Side-chain requirements of a minibinder against a Vibrionaceae NTP pyrophosphohydrolase

An isoleucine set among the polar residues of a loop was the most distinctive feature of the site studied on this NTP pyrophosphohydrolase from Vibrionaceae. The site also included a run of strand glycines and acidic side chains on helix and loops. The structures and outcomes reported here were all computed from a model and remain unverified by measurement.

Target sequence: MQHFKGCKLVVHCNEQILTYKRDNISSISYPNCWDLPGGGREGNETPEDCALRELKEEFGIELCPSRIHYKQKVESHTGFGCAYFLAVTITESELREIQFGDEGQYWKLMDIETYLALPDAVPSNQQRIRGYLNL

Starting minibinder, 80 residues: NLEALRRELAILESMLSAFETGEDPTGQRMARKLAYRVTSPETKARYQRIAQGTPAAIVALREKIEEVRRAIAAEEARLQ

The predicted pose of the binder on its target:
Amino acid sequence: MQHFKGCKLVVHCNEQILTYKRDNISSISYPNCWDLPGGGREGNETPEDCALRELKEEFGIELCPSRIHYKQKVESHTGFGCAYFLAVTITESELREIQFGDEGQYWKLMDIETYLALPDAVPSNQQRIRGYLNL
Amino acid sequence: NLEALRRELAILESMLSAFETGEDPTGQRMARKLAYRVTSPETKARYQRIAQGTPAAIVALREKIEEVRRAIAAEEARLQ
């Protein structure tokens, strides 16, 4: 029931969400676009373990799976297989613990409305946030 | 695009440094994450091999770095 290729995680802090800018290199998908924490499944991870591992690797924030309060199976944007779209909420204290990793250019805490209006965000993230928030 | 090539080189040099300092599994993790994101099947397979962390993988990484360095030099010459 948990066959999936990857995950994306909405990380709320107050009324904003944690985002980052993808590297501007031509060999990757969506170069220089705004993205959410996430990545590919490793081993036999659950969707929760995958999302939280990526959060720890990319942002240095370690959370337990009980912090996940939204989980939705979605179609992979490649059209083959599936992915998971998840959400957590962190405190300002946890936000202050960010240690941005070596993937991507930089991070930003961004208003949700701002993210949804960006012309250079990964489009599937915008669609999935709208679904998650019933917009 | 020269900026994109320079950024790619910086990523690869950081990956090589991780392998050379013995910070396993950092270099392998970097290669796996990049393999997930690249679009070309050939490039994906290359980074998947690099992610194995074998001596042959490190040679392949050094070869990729030189390839990117040559591309940068060619682009710099074209812009002169």

Each candidate was made from, and compared with, the best design so far, termed the baseline.

(1) The first candidate carried E3->R/R29->Q. Binder E3, in helix 1, had grazed target N24, while R29, in helix 2, had rested against target E57. In short, binding was likely much worse. No reliable pose was obtained, so new contacts could not be assigned. Removing a positive charge beside a glutamate may have contributed, but the mutations were not separated.

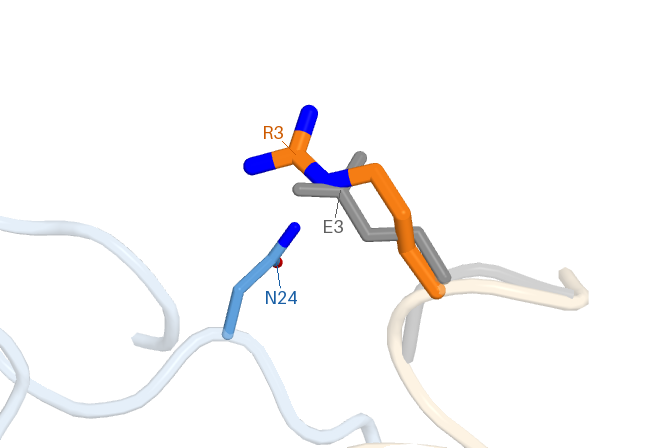
E3->R overlaid on the baseline pose near target N24, with the old side chain gray, the new one orange and the target blue. These views use one predicted model apiece and draw its polar contacts as dashes; the discussion ignores those that don't recur across predictions.

(2) A4->L/E8->V altered helix 1, where A4 had lightly touched target N24 and I25, and E8 had leaned on I25. With these mutations, the binder's predicted hold loosened greatly, and its placement became uncertain. The target loop is mostly polar around I25 and may have been poorly suited to these hydrophobic replacements.

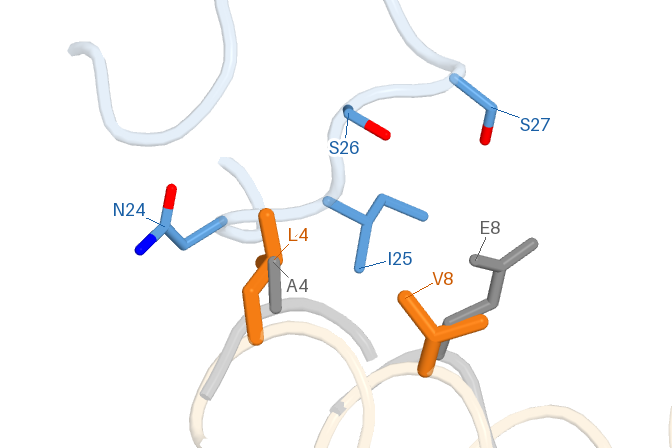
A4->L/E8->V overlaid on the baseline pose beside target N24, I25, S26 and S27.

(3) V38->N/T39->V changed the binder loop after helix 2. V38 had contacted target S27, while T39 had formed a backbone-to-backbone hydrogen bond with S27 and lain against target S29. The pair was predicted to be strongly affinity-reducing, and the model settled on no clear complex. Although backbone bonds need no particular side chain, the replacements may have disturbed the loop shape supporting this one.

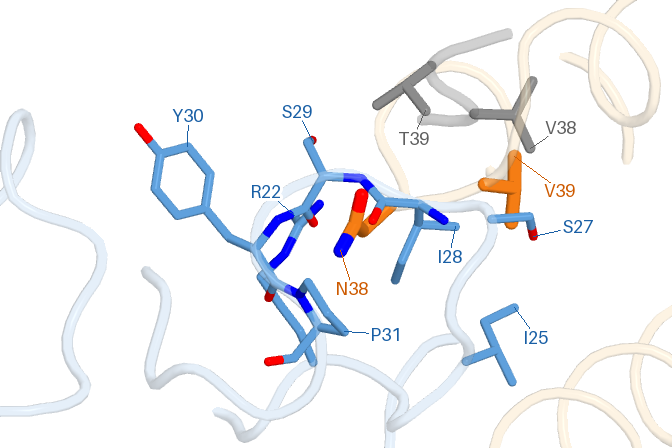
V38->N/T39->V overlaid on the baseline pose, with target residues including S27, I28 and S29.

(4) Y36->R/R37->E replaced neighbours in helix 2. Y36 had covered target G39 and G40; R37 had contacted target I28, paired with the S29 backbone and formed a salt bridge with E103. Computed binding was greatly weakened relative to the baseline, with no dependable pose. A carboxylate near E103 could have been repelled, and the glycines lost a flat ring to lie against, but neither effect was isolated.

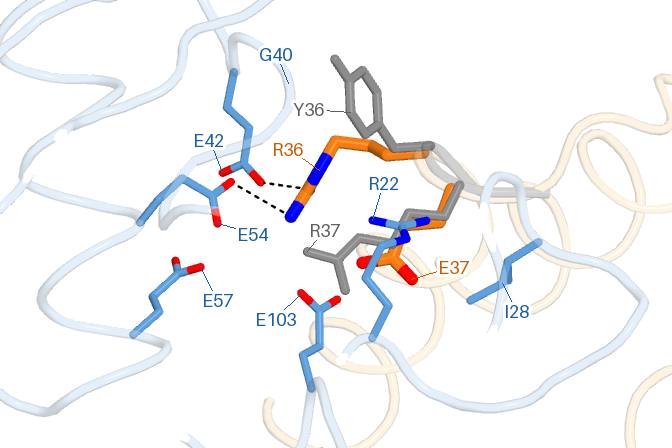
Y36->R/R37->E with target residues including I28, G40 and E103.

(5) K33->F exchanged a helix 2 lysine that lay near target R53 and formed salt bridges with target E54, E57, E58 and E103. The predicted outcome was a large loss of binding, and the binder could not be placed with confidence. This acidic cluster probably required a compensating positive charge, which a phenyl ring cannot supply.

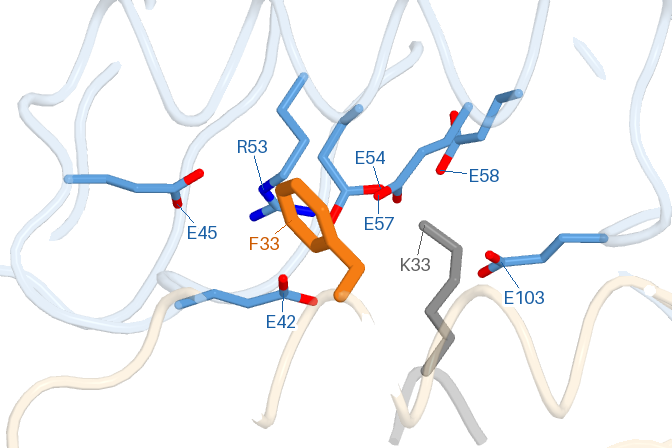
K33->F overlaid on the baseline pose, with target residues including R53, E54, E57, E58 and E103.

(6) A4->Q/L34->Y modified two marginal contacts: binder A4 had brushed target N24 and I25, and L34, in helix 2, had brushed target I25 and I28. In brief, binding likely stayed about the same, and the starting design remained the baseline. Q4 lay against target N24 and hydrogen-bonded to it, Y34 hydrogen-bonded to target S27, and binder R7 gained packing against target D23. These added contacts did not explain the flat result.

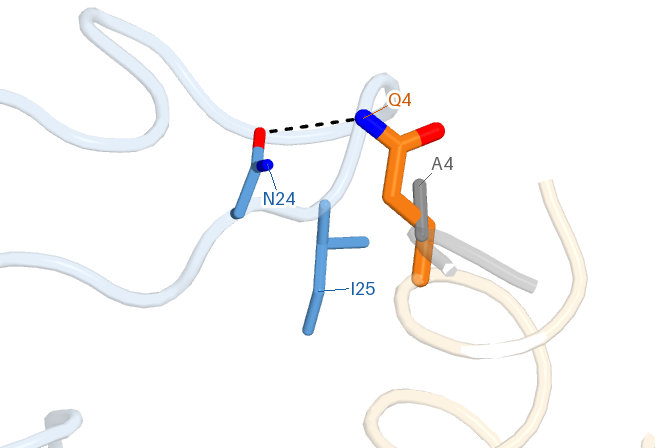
A4->Q beside target N24 and I25.

(7) A4->Q was next made alone, replacing the helix 1 alanine at the edge of target N24 and I25. The modelled hold on the target tightened markedly, and this candidate became the baseline. Q4 hydrogen-bonded to N24 and fitted against target N24, I25 and S26, its length and amide apparently suiting the polar loop. By comparison, L34->Y had probably cancelled this benefit in the preceding candidate.

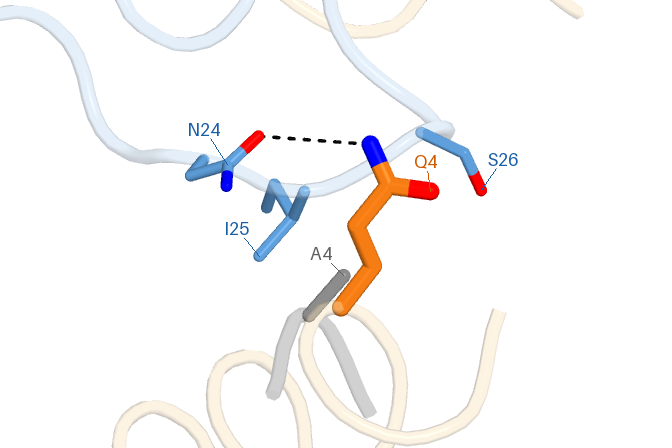
A4->Q beside target N24, I25 and S26.

(8) M30->L replaced a helix 2 methionine that had rested on target D102. Put briefly, binding was likely worse. Leucine made only glancing contact with D102, suggesting that its shorter, branched side chain could not match the reach of methionine.

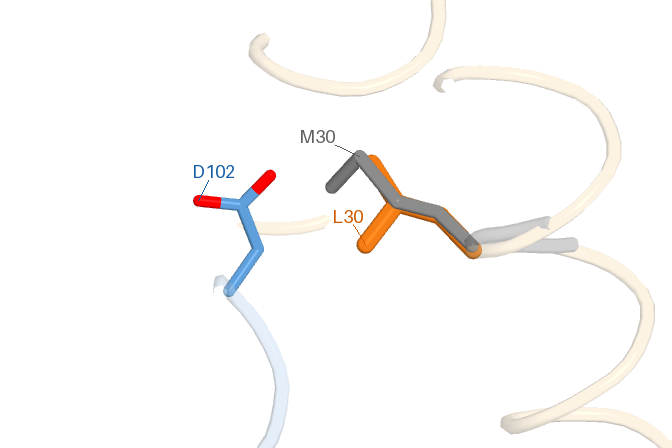
M30->L beside target D102.

(9) R7->G/R32->S removed two arginines. In this baseline R7, in helix 1, lay against target I25, and R32, in helix 2, contacted target E42 through packing and a salt bridge. The pair was computed to be affinity-reducing. G7 scarcely reached I25, and S32 scarcely reached E42. Lost packing, lost charge pairing and the low helix propensity of glycine were all plausible causes.

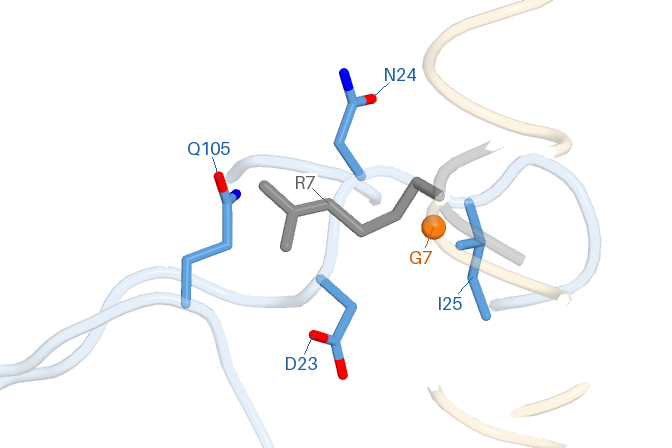
R7->G with target D23, N24, I25 and Q105.

(10) R29->E/T39->W changed the helix 2 arginine beside target E57 and the loop threonine that hydrogen-bonded to the target S27 backbone and touched S29. Predicted binding fell far below the baseline, and no trustworthy pose emerged. Repulsion from E57 or crowding by tryptophan could each have been responsible. Both positions had also featured in earlier losses, but neither was varied alone.

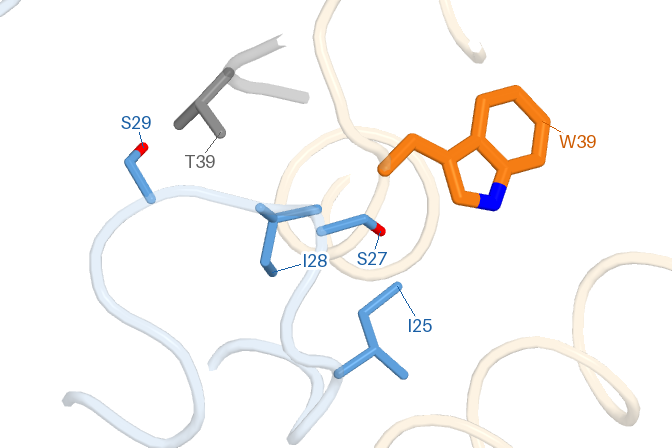
T39->W overlaid on the baseline pose near target I25, S27, I28 and S29.

(11) Q4->L/R32->A replaced the binder glutamine bonded to target N24 and the arginine paired with target E42. The expected outcome was a severe loss of binding, with the arrangement of the complex unresolved. Neither new side chain could preserve those polar interactions. Leucine at binder position 4 had now accompanied two large losses, although always alongside another mutation.

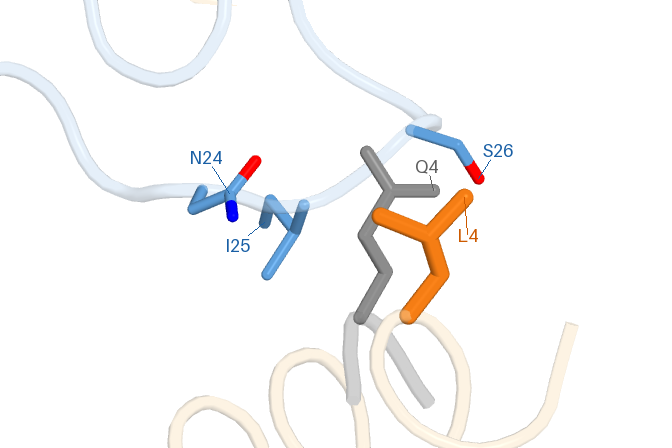
Q4->L overlaid on the baseline pose beside target N24, I25 and S26.

(12) I11->Q substituted the helix 1 isoleucine that sat against target D23 and I25. In summary, binding was likely far worse, and the model offered no firm pose. A hydrophobic contact between the binder and target isoleucines probably helped to seat the helix, a role for which polar glutamine appeared unsuited.

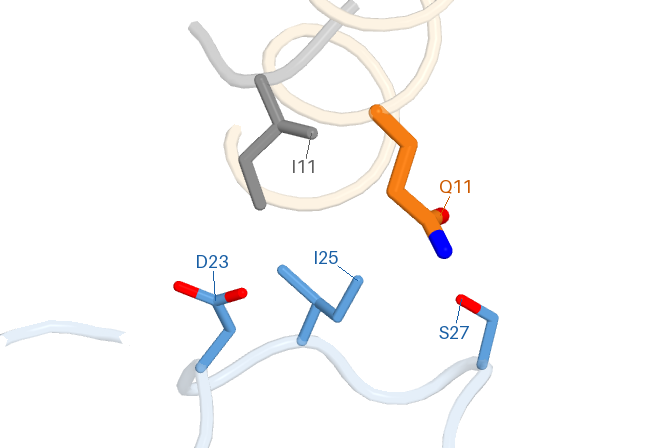
I11->Q overlaid on the baseline pose near target D23, I25 and S27.

(13) R37->T changed only the helix 2 arginine, which lay near target R22, contacted I28, bonded to the S29 backbone and paired with E103. The mutation was predicted to be sharply affinity-reducing, leaving no credible placement. Threonine lacks both the reach and the charge to bridge to E103. A need for a long cation here would also fit the earlier result involving R37->E.

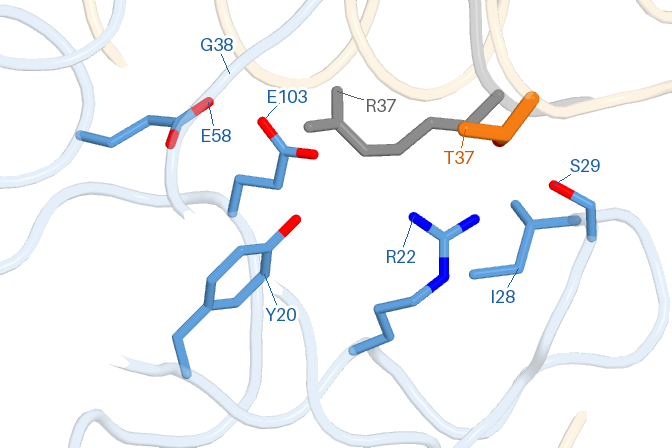
R37->T overlaid on the baseline pose, with target residues including R22, I28, S29 and E103.

(14) T26->R replaced a helix 2 threonine that had only skimmed target D102. Computed binding was greatly improved relative to the baseline, and the mutation was carried forward with A4->Q. R26 lay against D102 and formed a salt bridge with it. The longer, positive side chain apparently turned a marginal contact into a complementary one.

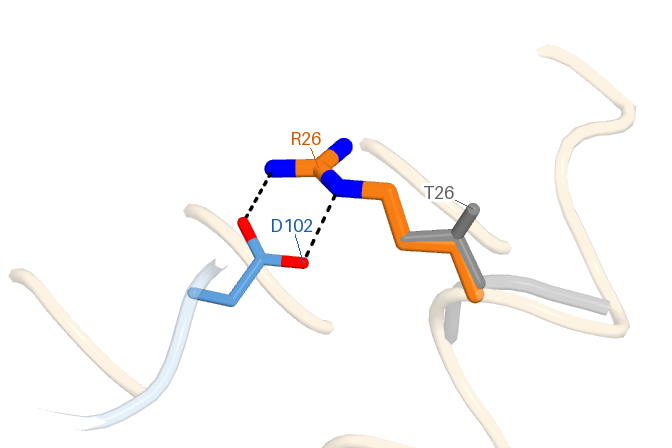
T26->R beside target D102.

(15) Y36->F removed the hydroxyl from the helix 2 ring lying over target G39 and G40. The predicted outcome was no real change in binding, and tyrosine was retained. F36 covered the same glycines; binder K33 gained packing against target E58, while binder R37 lost a salt bridge it had made with E58 in this baseline. The hydroxyl thus seemed dispensable so long as the ring remained.

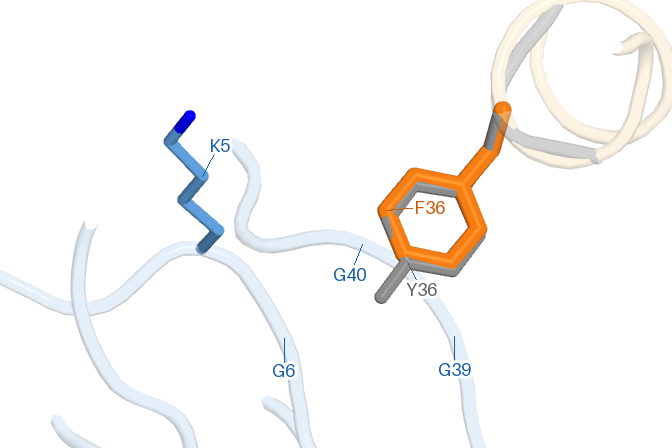
Y36->F with target K5, G6, G39 and G40.

(16) T43->D/A57->G altered binder helices 3 and 4, respectively, at positions with no persistent target contact. In short, binding was likely better, and both mutations were kept. D43 just reached target S27, and G57 still made no stable contact. Elsewhere, binder E8 gained a hydrogen bond to S27 and binder K33 packed against target E58, while binder R37 lost its salt bridge to E58. An indirect adjustment was possible, but the contacts did not clearly explain the gain or assign it to either mutation.

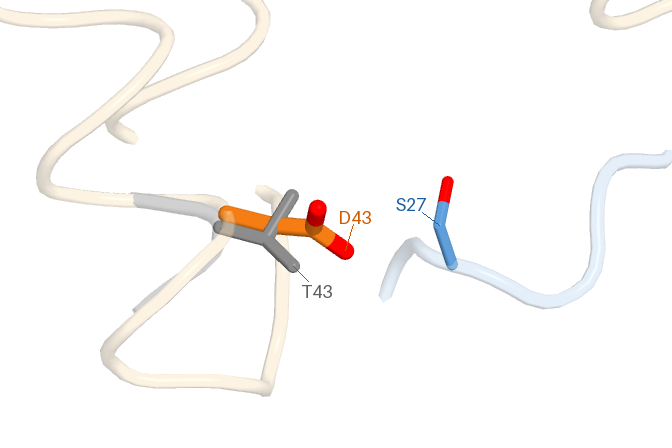
T43->D beside target S27.

The best design overall carried A4->Q/T26->R/T43->D/A57->G. Its interface was modelled with confidence, and its predicted binding was far better than that of the starting design.

Final sequence: NLEQLRRELAILESMLSAFETGEDPRGQRMARKLAYRVTSPEDKARYQRIAQGTPAGIVALREKIEEVRRAIAAEEARLQ

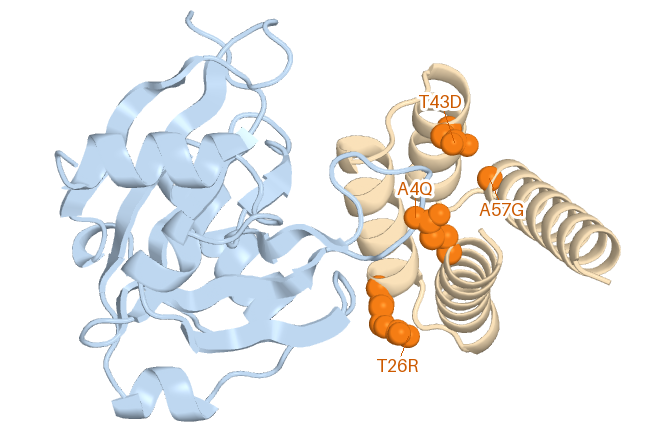
The final complex, with the target pale blue, the binder pale orange and side chains differing from the start as orange spheres.

Taken together, the predictions favoured long, positive side chains on binder helix 2 facing the target's acids: K33 at the E54, E57 and E58 cluster, R37 at E103, and R26 at D102. Binder R29 and R32, beside target E57 and E42, fitted this pattern, although their support came only from paired mutations. On the same helix, methionine was preferred to leucine at position 30, and either tyrosine or phenylalanine served at position 36 over the target glycines.

Along the target loop from D23 to S29, the predictions favoured a mixed binder surface: hydrophobic I11 against target I25 and the amide of Q4 at target N24. Less directly, they supported retaining binder R7, E8, V38 and T39, and adopting D43 with G57. They argued against removing or reversing the positive charges of helix 2, making position 11 polar, placing tyrosine at position 34 alongside Q4, or substituting hydrophobic side chains where the binder met the loop's polar groups.